Q: What chemical problem does this site pose for a binder?

A: The target, a DUF982 domain-containing protein from Rhizobiaceae, presents a mostly helical surface where greasy side chains lie among charged ones. A binder has to cover the former without stranding or repelling the latter. All structures and effects here are computed, and none is confirmed by experiment.

Q: The target sequence is: MNDPRYWTKYVEVELDGPGRFRRVRSTRDAIECLNHWPSEGGVAYSEAMRICRAVLEGGVARRDAREAFIFAAKEAGIQVR

The starting design, a 94-residue minibinder, is: DDDEDEDDFEDSFRFLKRVFKKAKKLFKKADIKSATKLIIFLKISIRMLKKLLKRVKKDGKGKKKLRRKIRKLIREAKRLLRKAKKKAKKLKQQ

Modelled complex:
Amino acid sequence: MNDPRYWTKYVEVELDGPGRFRRVRSTRDAIECLNHWPSEGGVAYSEAMRICRAVLEGGVARRDAREAFIFAAKEAGIQVR
Amino acid sequence: DDDEDEDDFEDSFRFLKRVFKKAKKLFKKADIKSATKLIIFLKISIRMLKKLLKRVKKDGKGKKKLRRKIRKLIREAKRLLRKAKKKAKKLKQQ
């Protein structure tokens, strides 16, 4: 773990079955979700993977990973709260 | 979402602009499947930009330049969405 910093605000995504939300607190949490994504993905998915990786390498702010992950979830029709 | 701080606004805009630029590049080479995905992507992107604009306006003063940038990007995204819809319709007829 290069940077254990948590996002200022976590998100919850419906990935564990109907009505079952998973808490995503960090870029590493987001990558785990993206690695097990329930859809083929699209433009937002591809950018989320790229940005999350860049954040872990220190080149991009972690808040960008949060925004990219939320966008990817919305693209996939996954409920975000 | 209503509680995003000032730094989050600028970073959110920069992210949405970066992703939009990628969508523009993909539009030039889109087949029917890609054009349909771009339509979905652009609709969501416009919704997120509008939400960001509302939050920046609600946060209050001093962000006139950022609000202008957001409005400009919304306009550009709507234009590309229109083009993507036309392209998708054209490709379906082939």

Evaluate the predicted effect of F15D/K33R on affinity.

A: Predicted affinity drops sharply, and no reliable pose emerges. In the starting design, Phe15 on the binder's first helix lies against target Ile51, Glu67, Ala68 and Phe71, while Lys33 on its second helix pairs with target Glu40. Arginine keeps that charge, so the likelier culprit is aspartate, which replaces a ring with an acid beside a target acid.

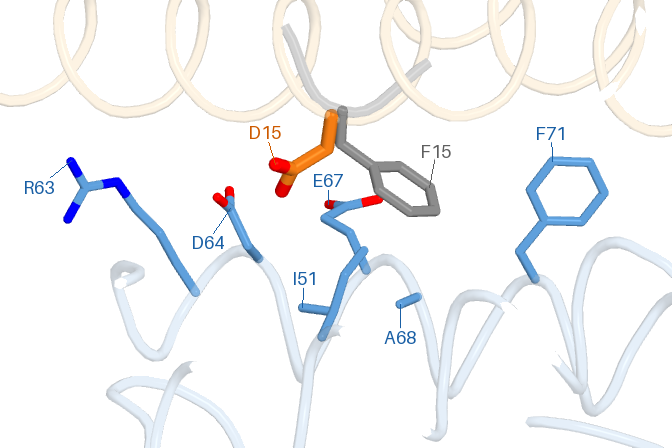
F15D laid onto the earlier pose near target Ile51, Glu67, Ala68 and Phe71, with the old side chain gray, the new one orange and target residues blue. In every panel, a dashed line is a polar contact in that particular model; the description keeps to bonds found in a majority of the models.

Q: What's the computed verdict on L26V/F41R?

A: Unfavorable: much weaker predicted binding, with no dependable placement. Binder Leu26 rests on target Val43, and binder Phe41 covers target Val43, Ala44 and Phe71. Shortening one and charging the other probably spoils this nonpolar patch.

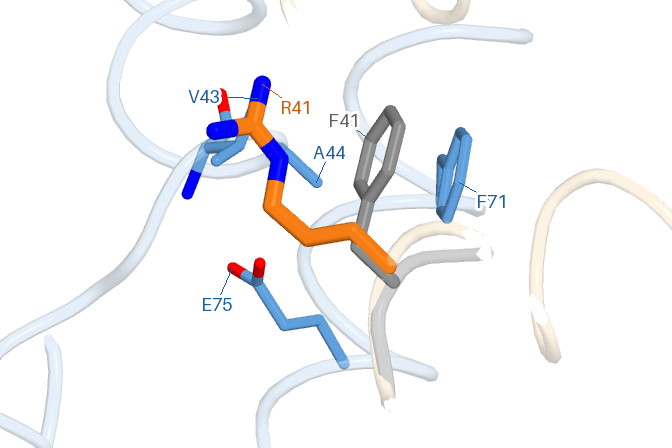
F41R laid onto the earlier pose near target Val43, Ala44, Phe71 and Glu75.

Q: If we make K51E, do we lose predicted affinity?

A: No, we gain it. Binder Lys51, on the second helix, sits close to target Lys74, and glutamate turns that repulsion into a salt bridge. Binder Met48 also reaches target Lys74, while binder Ile44 loses touch with target Glu75. This mutant becomes the best design so far.

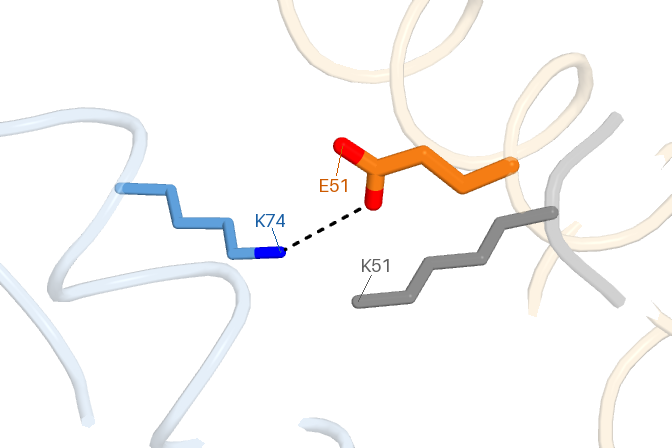
K51E beside target Lys74.

Q: Relative to that design, is D8E/K37N modelled as tighter or looser?

A: Much looser, with no trustworthy pose. Binder Asp8 holds target Arg63 through a salt bridge and a backbone hydrogen bond, and binder Lys37 grazes the target from Glu40 to Val43. Glutamate keeps the charge but may overreach; either change could be responsible.

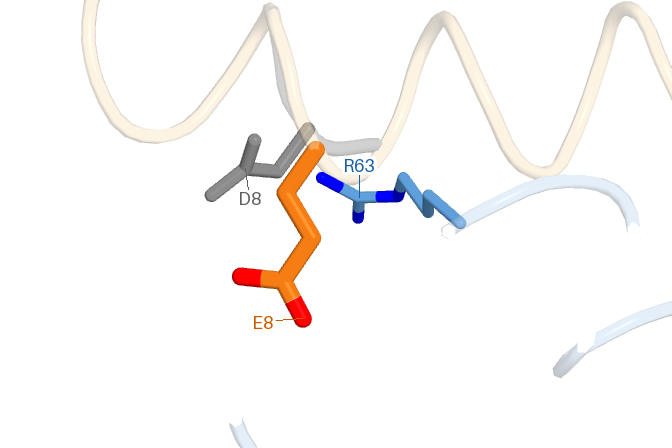
D8E laid onto the earlier pose near target Arg63.

Q: In short, what is the expected effect of D11E/F15L?

A: It is expected to diminish binding greatly, leaving the pose uncertain. Binder Asp11 only brushes target Arg63, whereas binder Phe15 is embedded in the interface. Leucine is greasy but lacks a broad, flat ring, which may be what is missed.

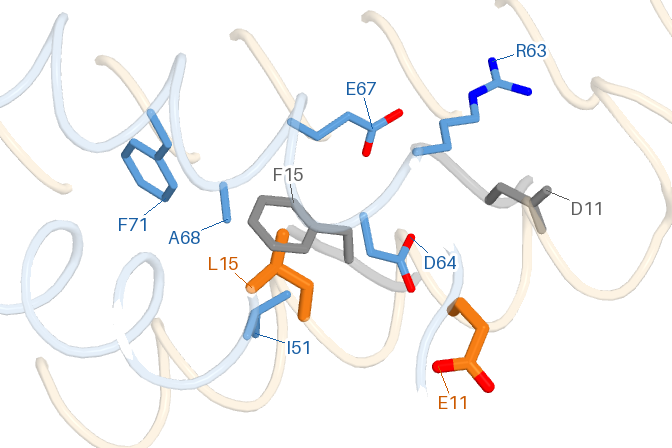
F15L and D11E with target Ile51, Arg63, Asp64, Glu67, Ala68 and Phe71.

Q: Evaluate the predicted effect of R47Q/K90R.

A: Predicted affinity rises greatly, and both changes carry forward. Binder Arg47 has no lasting target contact, and its glutamine replacement just grazes target Lys74. Binder position 90, on the third helix, makes no steady contact either way. Binder Val19 now meets target Phe71. Removing positive charge near target Lys74 may help, but these contacts hardly explain so large a gain.

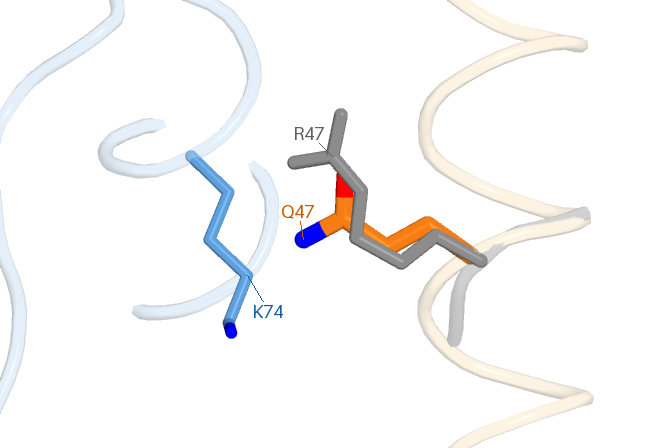
R47Q beside target Lys74.

Q: What's the computed verdict on L16F/V19L?

A: Unfavorable: far weaker predicted binding. Both binder positions keep touching target Phe71, while Phe16 adds target Glu67 and Leu19 adds target Val43 and Glu47. However, binder Arg18 switches its salt bridge from target Asp64 to Glu47, and binder Asp8 and Asp11 loosen their hold on target Arg63. The extra bulk may nudge the first helix out of place.

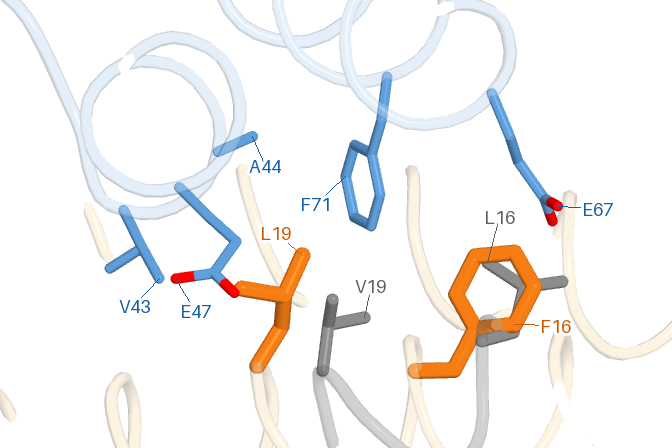
V19L and L16F with target Val43, Ala44, Glu47, Glu67 and Phe71.

Q: If we make M48L, do we lose predicted affinity?

A: Yes, it falls steeply. Like binder Met48, leucine touches target Phe71 and Lys74, but binder Glu51 loses its salt bridge to that lysine. A new contact between binder Val19 and target Glu47 does not compensate. Unbranched, flexible methionine presumably fits this space more easily.

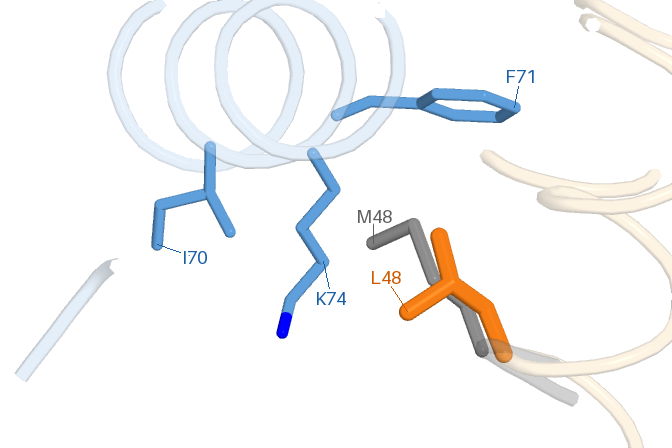
M48L with target Ile70, Phe71 and Lys74.

Q: Is M48L/E51I modelled as tighter or looser than the best design so far?

A: Much looser. Binder Leu48 again meets target Phe71 and Lys74, while binder Ile51 cannot form the salt bridge and finds no stable partner. M48L alone already causes a large predicted loss, so isoleucine's share is unclear.

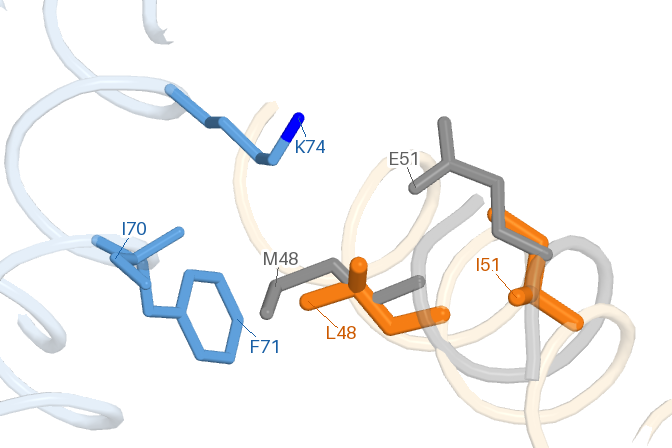
M48L and E51I with target Ile70, Phe71 and Lys74.

Q: What is the expected effect of R18E/Q47F?

A: It is expected to diminish binding, and the binder adopts a different pose. Binder Arg18 pairs with target Asp64, but glutamate, which would repel that acid, has no steady partner. Binder Phe47 settles on target Glu67 and Phe71, where glutamine only skims target Lys74. Either the lost pairing or the new ring could drive the shift.

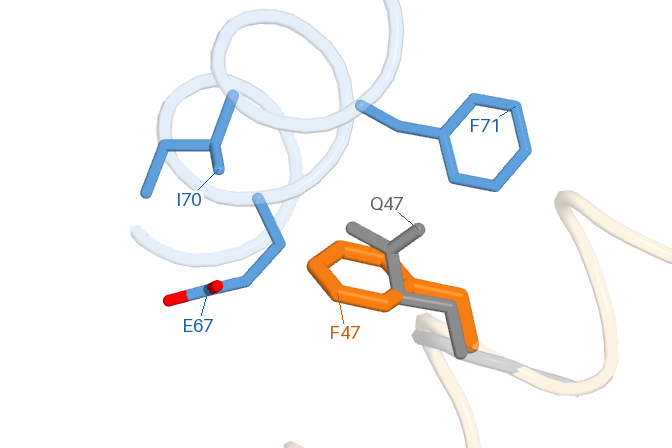
Q47F near target Glu67, Ile70 and Phe71, with the old binder laid onto the new pose.

Q: Evaluate the predicted effect of D11E/F15Y/M48P.

A: Predicted affinity plunges, and no credible pose remains. In the best design so far, binder Asp11 pairs with target Arg63, and binder Phe15 and Met48 both touch target Phe71. Proline tends to break helices, and tyrosine brings a hydroxyl into a largely nonpolar spot, so there are several suspects.

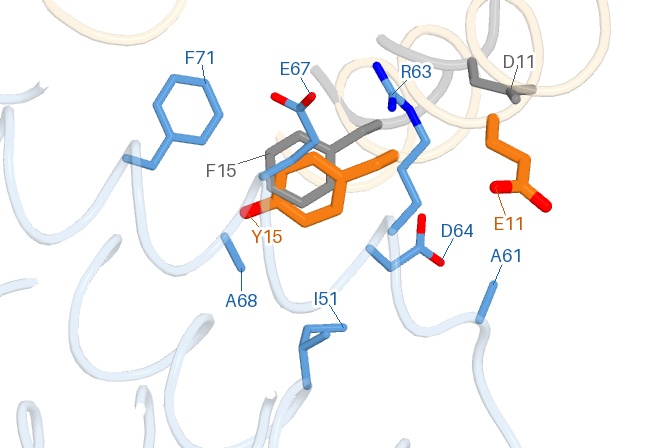
F15Y and D11E with target Ile51, Arg63, Asp64, Glu67, Ala68 and Phe71.

Q: What's the computed verdict on D2F/L16V?

A: Unfavorable: much weaker predicted binding. Binder position 2, in a loop, goes from no steady contact to grazing target Lys9. Binder Val16 no longer reaches target Phe71 as leucine does, and binder Ser45 also leaves that ring. Hydrogen bonds from binder Asp8 and Ser12 to target Arg63 and Glu67 disappear. Valine is probably too short.

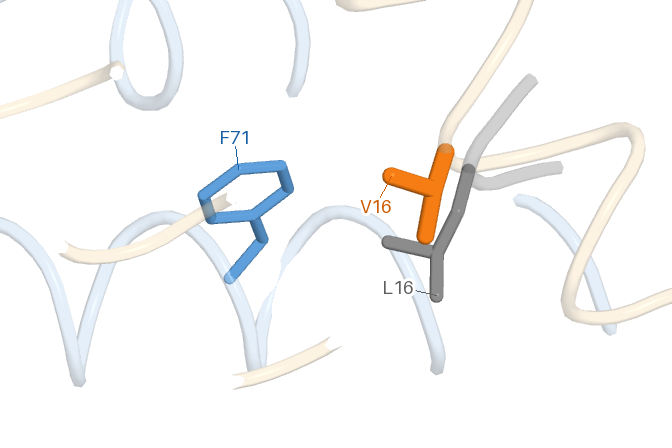
L16V beside target Phe71.

Q: If we make I44V, do we lose predicted affinity?

A: No, it is about the same, so the best design so far stays. Binder Ile44 touches target Phe71, Lys74 and Glu75, and valine keeps the first two. Binder Val19 gains target Glu47, and binder Asp8 loses its backbone hydrogen bond. Isoleucine's extra carbon seems dispensable.

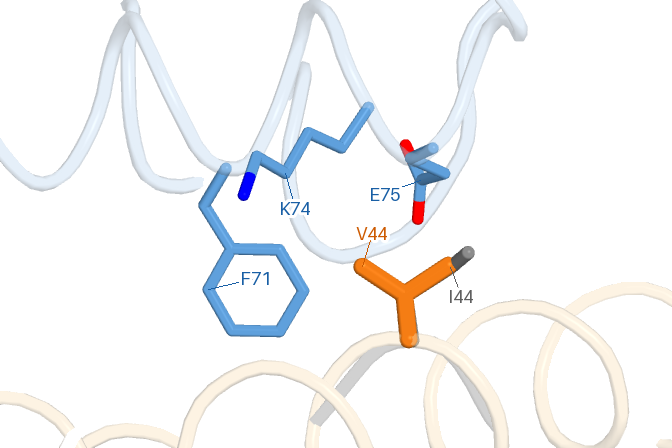
I44V with target Phe71, Lys74 and Glu75.

Q: Is D11N/V19Q/K63M modelled as tighter or looser?

A: Tighter, and all three changes carry forward. Binder Asn11 still rests on target Arg63 but gives up the salt bridge, and binder Asp8 loses its backbone bond and packing there. Binder Gln19 touches target Phe71 as valine does, and binder position 63, in a loop, makes no steady contact either way. Glutamine may suit the border between greasy and charged surface, but the contacts do not account for the gain.

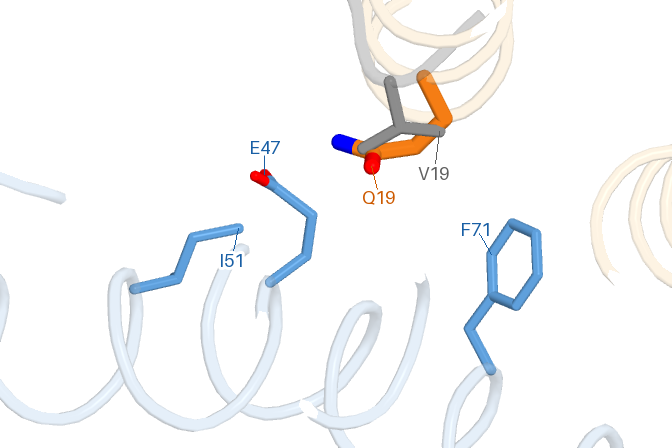
V19Q with target Glu47, Ile51 and Phe71.

Q: What is the expected effect of F15Y/F41G?

A: It is expected to diminish binding severely, with no convincing pose. Binder Phe15 and Phe41 both lean on target Phe71. Glycine removes one ring entirely and favors a helix poorly, while tyrosine makes the other ring more polar. Their effects cannot be separated.

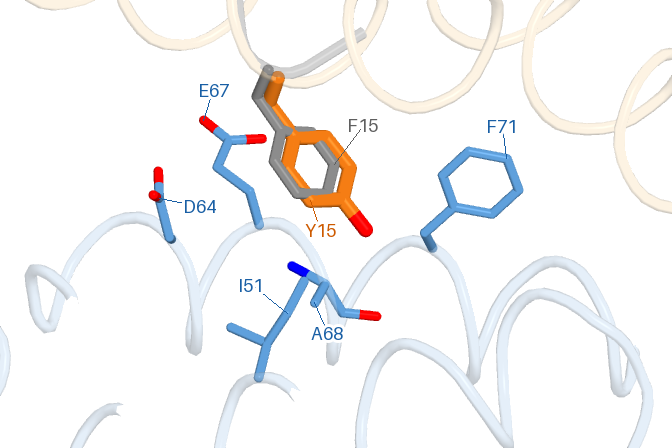
F15Y laid onto the earlier pose near target Ile51, Asp64, Glu67, Ala68 and Phe71.

Q: Evaluate the predicted effect of S12A/I44V/Q47M.

A: There is no discernible predicted effect, and the changes are not kept. Binder Ala12 cannot make serine's hydrogen bond to target Glu67. Binder Val44 retains target Phe71, Lys74 and Glu75, and binder Met47 lies more fully against target Lys74 than glutamine does. Either the hydrogen bond matters little or the added packing offsets its loss.

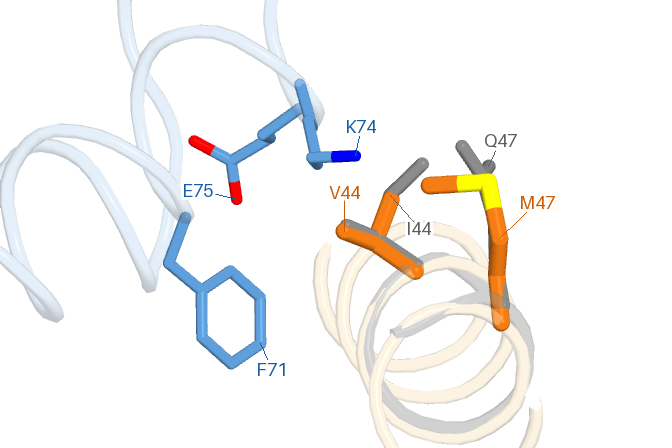
I44V and Q47M with target Phe71, Lys74 and Glu75.

Q: What's the computed verdict on F15Y/L16K/R18V?

A: Unfavorable: far weaker predicted binding, in a different pose. Binder positions 15 and 16 both leave target Phe71, with Tyr15 moving to target Ile51 and Val60, and Lys16 pairing with target Asp64. Binder Val18 loses arginine's bridge to that aspartate. The new contacts apparently cannot replace the nonpolar ones.

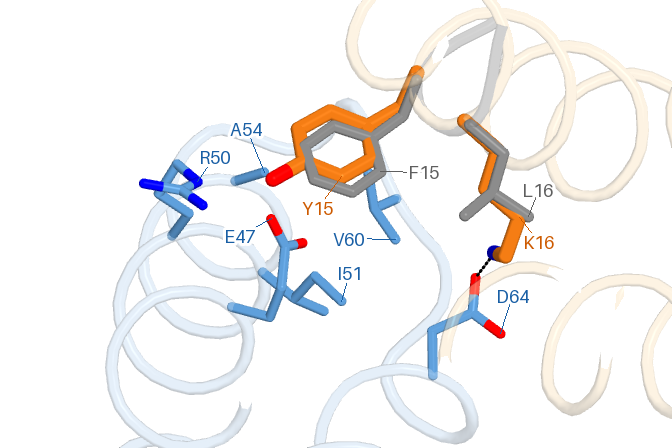
F15Y and L16K near target Glu47, Arg50, Ile51, Val60 and Asp64, with the old binder laid onto the new pose.

Q: If we make F15M/K33L/K37F, do we lose predicted affinity?

A: Yes, heavily, and the pose becomes unreliable. Binder Lys33 and Lys37 only skim the target around Glu40, though their charge may still suit it. Methionine also removes the binder's ring from target Glu67, Ala68 and Phe71, which is plausibly the greater loss.

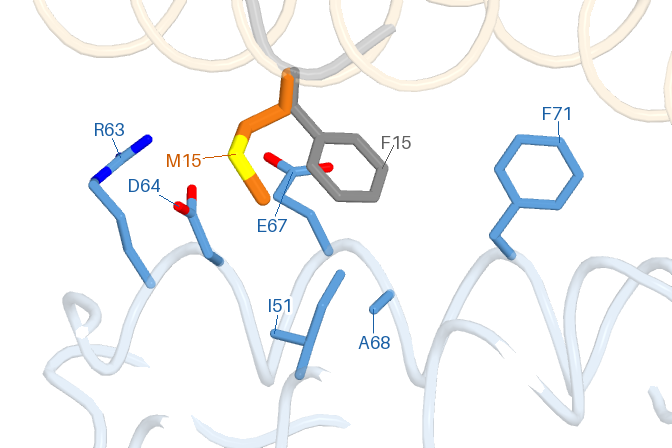
F15M laid onto the earlier pose near target Ile51, Glu67, Ala68 and Phe71.

Q: Which design is best overall?

A: The one carrying D11N/V19Q/R47Q/K51E/K63M/K90R. It is predicted to bind far better than the start, with a confidently modelled interface.

Its sequence is: DDDEDEDDFENSFRFLKRQFKKAKKLFKKADIKSATKLIIFLKISIQMLKELLKRVKKDGKGMKKLRRKIRKLIREAKRLLRKAKKKAKRLKQQ

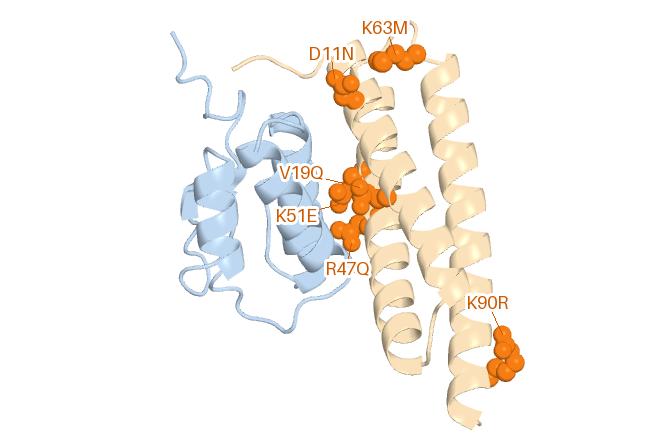
The whole final complex, with the target pale blue, the binder pale orange and side chains that differ from the start as orange spheres.

Q: What does this target want from a binder?

A: The predictions favor a nonpolar cradle for target Phe71, built from binder Phe15, Leu16, Phe41, Met48 and isoleucine or valine at 44, with binder Leu26 covering target Val43. Every mutant replacing either phenylalanine fares much worse, although each also carries other changes.

Around that core, they favor binder Glu51 opposite target Lys74, the one gain traced to a single change. The final model also pairs binder Arg18 and Lys22 with target Asp64 and Glu47. Neutral side chains suit binder positions 11, 19 and 47, and alanine appears tolerable at 12.

They argue against positive charge facing target Lys74, leucine at binder position 48 and, less certainly, charges within the cradle, a shorter side chain at 16, or added bulk at 16 and 19 together. A close fit around target Phe71 appears to matter more than extra greasy surface.